Designing a minibinder against an NYN domain-containing protein

Our target is the NYN domain-containing protein from an Armatimonadota bacterium.

The target sequence, which may be a single domain of it, is: MKTSEIHRASNHGGTTHTKSPQTFVIVDGANLFQTAKRFELYYRRKKVSARSLCELDRGDGSVRVDLYRLMHLLQIEYEPFLSPPVLVSGAHVGLHPTLHYAVEAGFELREIPMKAGSRERGVDQLLTFELGQVTARSRPDQVRIVLVAGDKDYAPSVRRLVELRFQVEVLFYSGPEGCLTSRDLREAATRFRTLDQAHQGLTFQERSQHGRPYLA

The starting binder is: NRRLRELKEFFAFLFDYVFERLEEDGDESDEDRNERMRRILERLANFALRHFPSDEEFRELGEEMLKNADDPNYFEEARRKAFRLFQERQ

A model of the two together, with the target as the first chain:
Amino acid sequence: MKTSEIHRASNHGGTTHTKSPQTFVIVDGANLFQTAKRFELYYRRKKVSARSLCELDRGDGSVRVDLYRLMHLLQIEYEPFLSPPVLVSGAHVGLHPTLHYAVEAGFELREIPMKAGSRERGVDQLLTFELGQVTARSRPDQVRIVLVAGDKDYAPSVRRLVELRFQVEVLFYSGPEGCLTSRDLREAATRFRTLDQAHQGLTFQERSQHGRPYLA
Amino acid sequence: NRRLRELKEFFAFLFDYVFERLEEDGDESDEDRNERMRRILERLANFALRHFPSDEEFRELGEEMLKNADDPNYFEEARRKAFRLFQERQ
């Protein structure tokens, strides 16, 4: 059976001659959502300078990431998956309905109960644990790792994965002068791919009442 | 159906997104780029066939994309057709 024929006839199954690695996708939910809100100030308002964007700690709170669209984009770019894309997020007591939609969109949701001041440690640790599980179950040539995050704290783990010969792609916002993704993380990864051009397609603004719903 | 129209708009957007990323990797050999393009076209075709089965024009585009996935020059034609179909439906 020819590789191209297998690829066309069975998008869902591996064969005896697996030539392409499967993709493991893991998303730092809060990092993504907050950075999308920051990027909106630069992208759509045009009143925020590049310098101001890099220095701001906040963004447009009405902007949300459409998780169904994110999943579709991941499927188009990265299938076949090793397992469903993982989304890691702090569970801030039902404060953000986006987590409900993550499961509906097909993500495997990893929630961490959060208290003030502990969120960063728990999310980074769980995400790093998930990455370790991938390396325990897969050889480097069998998996491509896609990390959707921009935080410098992931750079040591990514660097270690690359030292072990894993392909680690970072998919995240770049922003002006690349300031929205840590330089340490970009340099640690095998490849960096930007979400900047995808921002308009992936996001929407939630209006007061009767805001635009997520796409199904 | 507003939800269906929005999904068609997003489908057309995916072509633009993929097109820009095809230009980002200058280190990729022509053979590797063509293989990546082939896989992406097949995924886009399957997207259209899965989500728009009752829309003859989108279904026909999806079938055409599967037939032509091995042609490295076909992507731009598929992109243009998808965009035109979206615009005609507005």
């Amino acid at each position: 059976m020819k590789t191209s024929e297998i690829h066309r006839a069975s998008n869902h199954g591996g064969t005896t001659h697996t030539k392409s690695p499967q993709t493991f996708v893991i998303v730092d939910g809060a990092n993504l959502f907050q950075t999308a809100k920051r990027f909106e100030l630069y992208y759509r308002r045009k009143k925020v300078s590049a310098r101001s964007l890099c220095e701001l700690d906040r963004g447009d709170g009405s902007v949300r990431v459409d998780l169904y669209r994110l999943m579709h984009l991941l499927q188009i770019e990265y299938e076949p998956f090793l397992s469903p894309p993982v989304l890691v997020s702090g569970a801030h007591v039902g404060l953000h309905p986006t987590l409900h939609y993550a499961v509906e969109a097909g993500f495997e949701l990893r929630e961490i109960p959060m208290k003030a001041g502990s969120r960063e440690r728990g999310v980074d640790q769980l995400l790093t644990f998930e990455l370790g599980q991938v390396t325990a179950r897969s050889r480097p040539d069998q998996v491509r790792i896609v990390l959707v995050a921009g935080d410098k704290d992931y750079a040591p783990s990514v660097r270690r994965l690359v030292e072990l010969r894993f392909q680690v792609e970072v998919l995240f916002y770049s922003g002006p002068e690349g300031c929205l993704t840590s330089r340490d993380l970009r340099e640690a990864a095998t490849r960096f791919r930007t979400l900047d051009q995808a921002h308009q397609g992936l996001t929407f603004q939630e209006r007061s009442q009767h805001g635009r719903p997520y796409l199904a | 159906n507003r939800r269906l129209r929005e999904l068609k708009e997003f489908f057309a957007f995916l072509f633009d997104y993929v097109f820009e990323r095809l230009e980002e990797d200058g280190d990729e050999s022509d053979e590797d780029r063509n293989e990546r393009m082939r896989r992406i076209l097949e995924r886009l075709a399957n997207f259209a066939l899965r989500h728009f089965p009752s829309d003859e024009e989108f279904r026909e585009l999806g079938e055409e994309m599967l037939k032509n996935a091995d042609d490295p020059n076909y992507f731009e034609e598929a992109r243009r057709k998808a965009f035109r179909l979206f615009q005609e439906r507005q």

All structures here, and all judgments of whether binding rises, falls or holds, are computed rather than measured.

We begin with lysine in place of the binder's Arg21, phenylalanine in place of Arg43 and glycine in place of Ala69, and this mutant's predicted binding is far weaker than the starting design's. Arg21, on the first helix, makes salt bridges to the target's Glu77 and Glu169. Arg43, on the second, hydrogen-bonds to the target backbone at Ile76 and Glu79, which a phenylalanine side chain cannot do. The mutant has no reliable placement on the target, so the starting design remains the current lead.

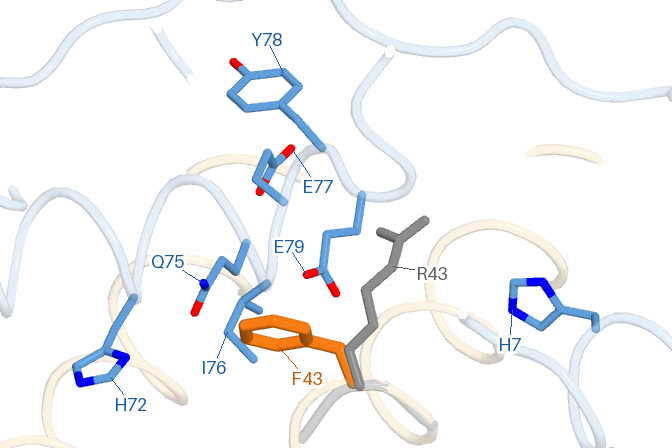
Phenylalanine in place of Arg43, overlaid on the earlier pose near target Ile76 and Glu79, with the old side chain gray, the new one orange and target residues blue. Only one of the repeated predictions is pictured each time, with dashes for its possible hydrogen bonds; a bond that most other predictions lack is treated as absent in the text.

Our model estimates that glutamate in place of Asp25, with alanine in place of Arg43, diminishes binding. The binder shifts, and Glu25 bridges to target Arg193 as well as Arg191. Ala43 still rests against target Ile76 but gives up the backbone hydrogen bonds, a loss that may outweigh the added salt bridge.

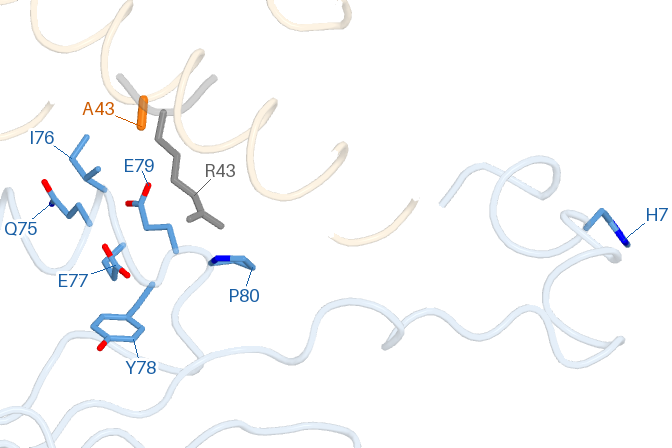
Alanine in place of Arg43, beside target Ile76 and Glu79.

For isoleucine in place of Tyr17 and glutamate in place of Arg21, the predicted change in binding is a large decrease. Tyr17 lies against the target's Leu73 and Ala198, and isoleucine lacks its reach. Glu21 would bring a negative charge toward target Glu77. Either could hurt, but there is no dependable pose to inspect.

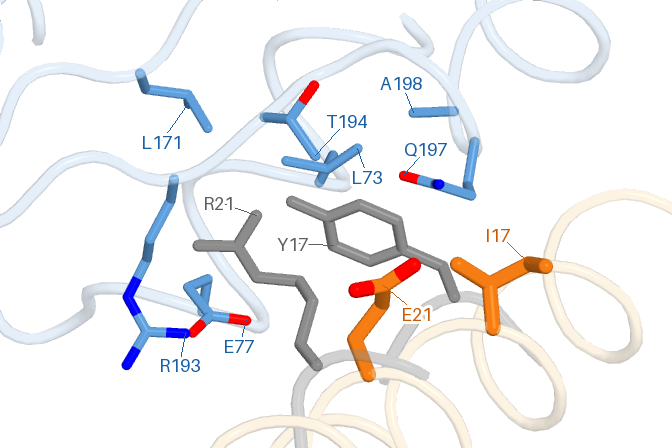
Isoleucine and glutamate in place of Tyr17 and Arg21, overlaid on the earlier pose near target Leu73, Glu77 and Arg193.

The next mutant has valine in place of Glu6 and tyrosine in place of Leu66, and its computed binding is far weaker than the current lead's. Glu6 only grazes target Arg69, and Leu66, on the third helix, makes no lasting contact. The mutant cannot be placed with confidence, and the contacts do not tell us why.

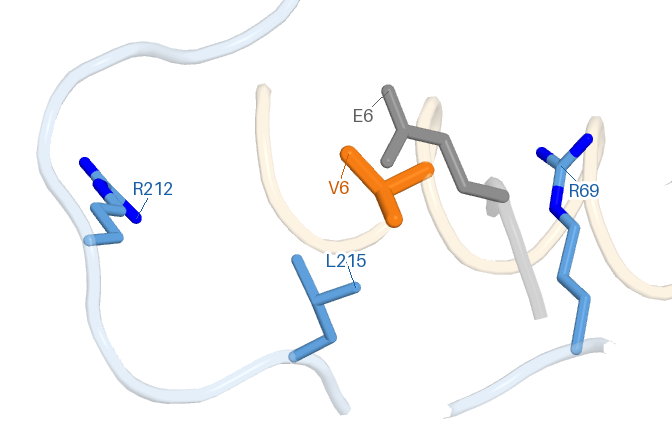
Valine in place of Glu6, with target Arg69, Arg212 and Leu215.

Our model estimates that leucine in place of Phe10, glutamate in place of Arg36 and valine in place of Ile40 together boost binding. On the second helix, Arg36 sits near the like charge of target Arg193, and Glu36 turns that encounter into a salt bridge, although it lies near target Glu77. Leu10 keeps the packing against target Arg69 and His72 and adds Tyr68, while Val40 only brushes the surface.

As the binder shifts, its Phe13 reaches target Leu202, its Leu14 reaches target His72, and its Glu28 takes over from Asp25 in pairing with target Arg191. The charge reversal is a plausible contributor, but we cannot separate the swaps. All three go into the current lead.

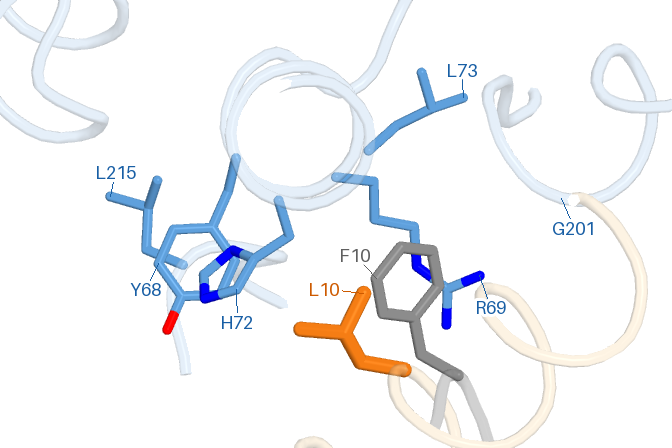
Leucine in place of Phe10, among target Tyr68, Arg69 and His72.

With glutamine in place of Arg21 and serine in place of Arg89, the prediction is a steep drop in binding. Position 89 has no steady contact either way. Neutral Gln21 loses the salt bridge to target Glu77 and merely skims the surface in a shifted pose, making it the likelier cause.

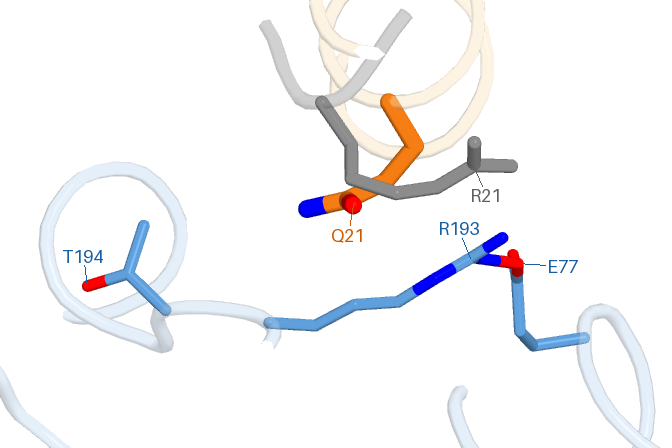
Glutamine in place of Arg21, facing target Glu77, Arg193 and Thr194.

Now take tyrosine in place of Leu14 and arginine in place of Glu28, a mutant whose modelled binding falls far below the current lead's. Leu14 nestles among target His72, Leu73 and Ile76. Tyrosine keeps only Ile76 of these, adding a hydrogen bond to target Glu77, and the binder moves. In the loop, Arg28 forfeits salt bridges to target Arg191 and Arg193. Both the extra bulk and the reversed charge may be costly.

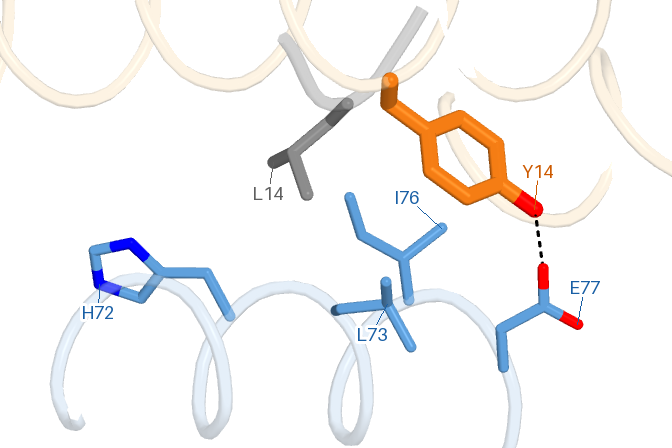
Tyrosine in place of Leu14, with target His72, Leu73, Ile76 and Glu77.

We estimate that valine in place of Leu10, alanine in place of Tyr17 and leucine in place of Glu35 sharply reduce binding. No trustworthy pose emerges. Glu35 has no regular partner on the target, but the other swaps shorten side chains that cover target Arg69, His72 and Leu73, so lost packing is a reasonable guess.

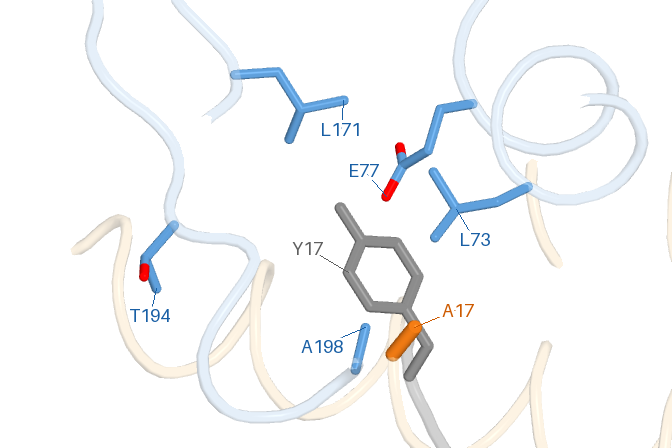
Alanine in place of Tyr17, overlaid on the earlier pose near target Leu73, Glu77 and Ala198.

For glutamine in place of Glu36, histidine in place of Arg39 and threonine in place of Phe47, the computed change is a large loss of binding. In the current lead, these second-helix residues respectively bridge to target Arg193, hydrogen-bond to target Ser20 and lean on target His72. All three interactions are at risk, but the mutant's placement is too uncertain to say which matters.

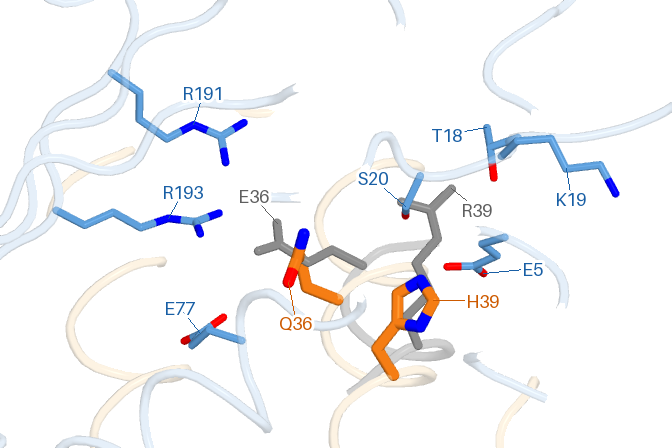
Glutamine and histidine in place of Glu36 and Arg39, overlaid on the earlier pose near target Ser20, Glu77 and Arg193.

Here we assess glutamine in place of Arg3, serine in place of Glu6 and leucine in place of Asp25, and predicted binding is much weaker. Position 3 stays out of contact, while Ser6 and the binder's Glu9 both engage target Arg69 in a shifted pose. However, Leu25 loses a salt bridge to target Arg193, and Leu14 slips off target His72. The gains apparently fail to cover the losses.

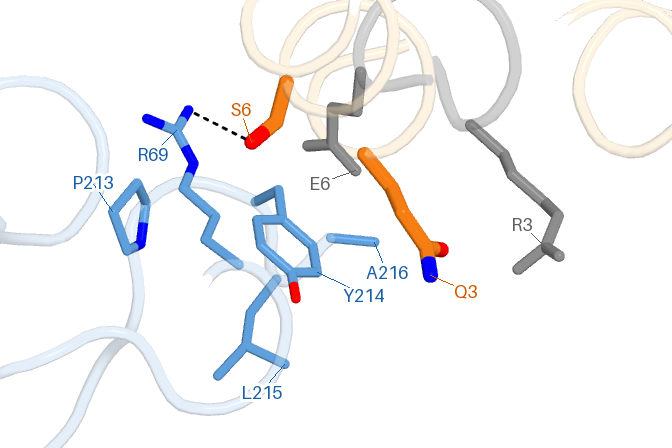
Serine and glutamine in place of Glu6 and Arg3, with target Arg69 and Tyr214.

Our model estimates that arginine in place of Glu20, with alanine in place of Glu31, strengthens binding. Position 20 lies against target Gln197 before and after, and position 31 has no stable contact. The binder resettles, its Arg43 gaining packing against target Glu79 while its Leu14 and Leu44 lose some of theirs. These contacts offer no clear explanation. Both swaps join the current lead.

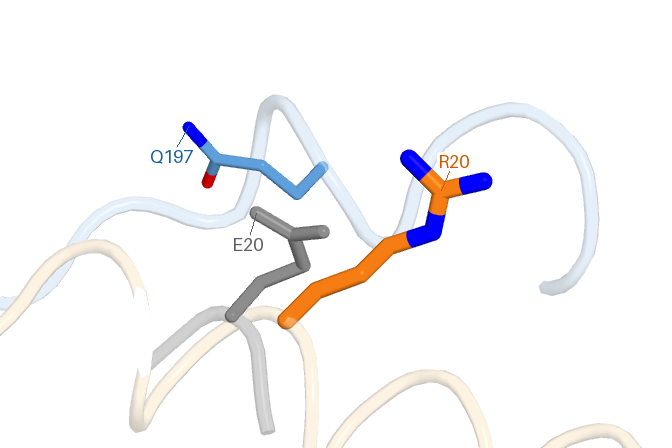
Arginine in place of Glu20, next to target Gln197.

With arginine in place of Glu36 and alanine in place of Arg39, the expected change in binding is a decrease. Glu36 pairs with target Arg191 and Arg193. Arginine pairs with target Glu77 instead, but puts positive charge back beside Arg193. That suggests an acid suits this position better, although Ala39 also loses a faint contact with target Ser20.

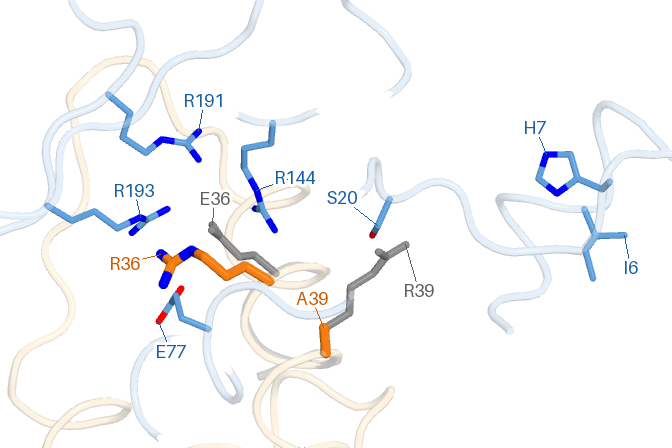
Arginine and alanine in place of Glu36 and Arg39, with target Ser20, Glu77, Arg191 and Arg193.

Consider lysine in place of both Tyr17 and Arg43, where modelled binding is far weaker than the current lead's. Without a credible pose, we can only infer why. Lys17 would trade an aromatic ring for a charge beside the target's hydrophobic Leu73. Lys43 keeps its charge but lacks the broad guanidinium group with which arginine can hydrogen-bond along the target backbone.

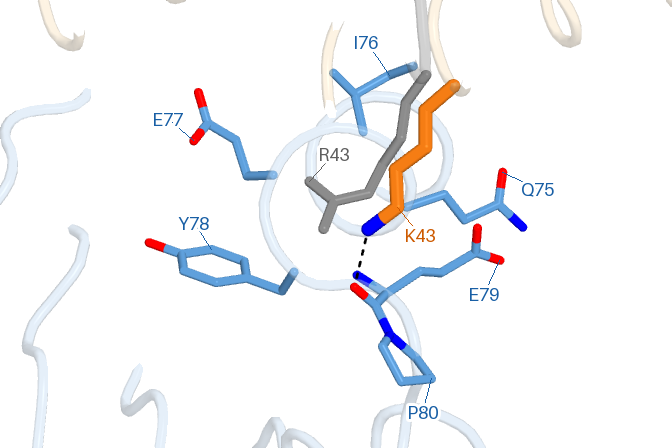
Lysine in place of Arg43, near target Ile76, Glu77 and Glu79.

By our estimate, glutamine in place of Lys8 and serine in place of Val18 improve binding. Position 8 makes no persistent contact. Val18 hardly reaches target Ile76, whereas serine's hydroxyl hydrogen-bonds to target Glu77, so a small polar residue seems to suit this spot. Elsewhere, the binder's Glu9 bridges to target Arg69, Leu14 regains target Leu73, and Tyr17 bonds to the target backbone at Thr194, though Glu36 lets go of target Arg191. The swaps share the credit and enter the current lead.

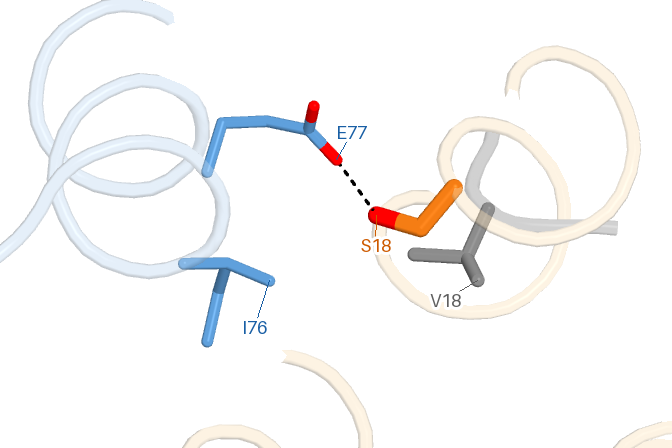
Serine in place of Val18, beside target Ile76 and Glu77.

For alanine in place of Arg39, proline in place of Ala69 and leucine in place of Phe86, the prediction is a fall in binding. Only Arg39 touches the target, lightly, at Ser20. That contact disappears, as does the bridge from the binder's Glu9 to target Arg69. The other swaps might disturb the binder's fold, but the contacts cannot settle that.

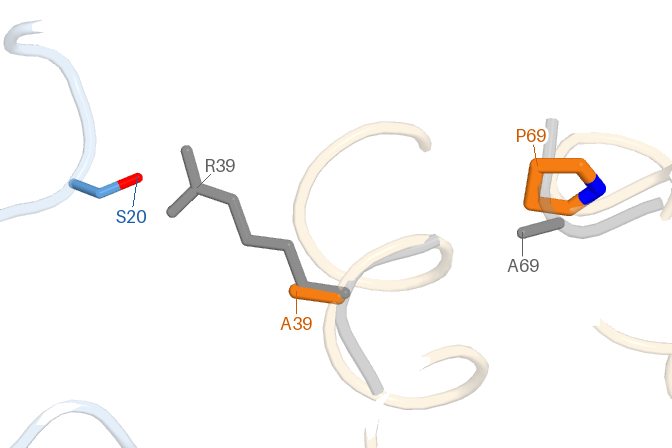
Alanine and proline in place of Arg39 and Ala69, with target Ser20.

Another mutant pairs glutamine in place of Arg21 with proline in place of Glu57, and its computed binding is weaker than the current lead's. Position 57 is off the interface. Gln21 again gives up the bridge to target Glu77, and Glu9 loses target Arg69. New contacts elsewhere, including Asp25 with target Arg191, do not appear to compensate.

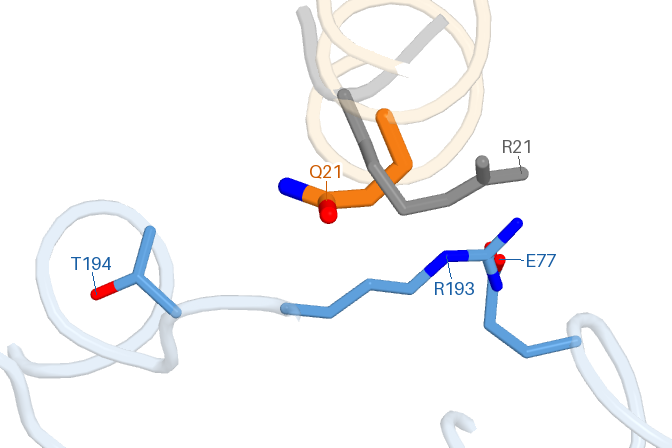
Glutamine in place of Arg21, with target Glu77, Arg193 and Thr194.

Our model estimates that leucine in place of both Phe13 and Glu24, with aspartate in place of Arg39, greatly diminishes binding. Phe13 spreads across target Leu73, Ala198, Gly201 and Leu202, while the other two make only glancing contact. Leucine may be too small for that patch, though we have no convincing pose to confirm it.

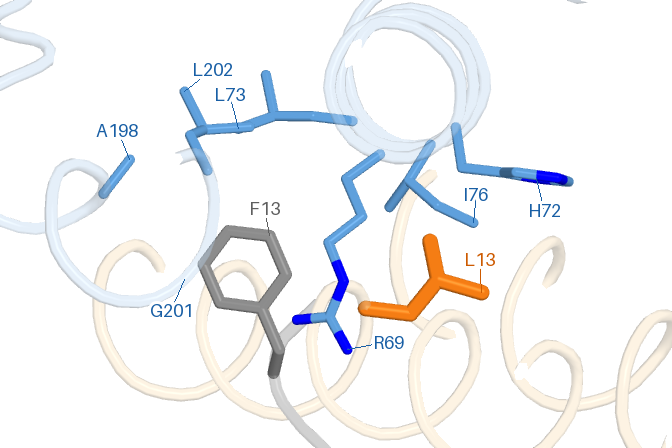
Leucine in place of Phe13, overlaid on the earlier pose near target Leu73, Ala198, Gly201 and Leu202.

With asparagine in place of Glu24, alanine in place of Arg43 and phenylalanine in place of Leu44, the predicted change in binding is a large decrease. The mutant's placement is unresolved. Alanine cannot make arginine's bonds to the target backbone, and phenylalanine might crowd target Ile76, where Leu44 rests.

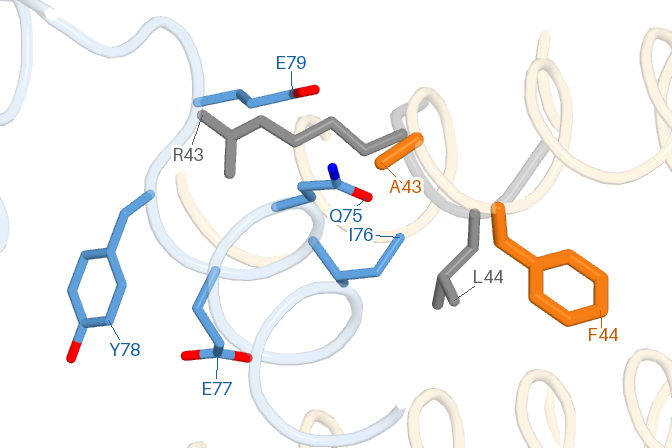
Alanine and phenylalanine in place of Arg43 and Leu44, overlaid on the earlier pose near target Ile76 and Glu79.

The best design overall therefore carries Gln8, Leu10, Ser18, Arg20, Ala31, Glu36 and Val40. Its interface is modelled with confidence, and it is predicted to bind far better than the starting design.

Its sequence is: NRRLRELQELFAFLFDYSFRRLEEDGDESDADRNEEMRRVLERLANFALRHFPSDEEFRELGEEMLKNADDPNYFEEARRKAFRLFQERQ

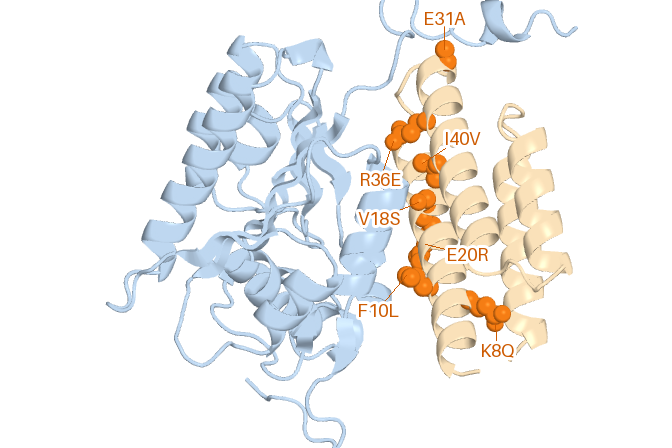
The final complex, with the target pale blue, the binder pale orange and side chains that differ from the start as orange spheres.

So what does this target want? Since the swaps always come in groups, each preference is an inference. The predictions favor a hydrophobic face on the binder's first helix, with leucines at 10 and 14 against target His72, and aromatic Phe13 and Tyr17 over target Leu73 and Ala198. From the second helix, Leu44 and Phe47 cover target Ile76 and His72.

Around that core, they favor Arg21 and a small hydrogen-bond donor at 18 for target Glu77, and Arg43 for the target backbone at Ile76 and Glu79. Acids at binder positions 25, 28 and 36 complement target Arg191 and Arg193, and Glu9 meets target Arg69. The predictions argue against giving up the rings at 13 and 17, enlarging the leucines at 14 and 44, removing the acids that face the target's arginines, or replacing Arg21 or Arg43, even with lysine.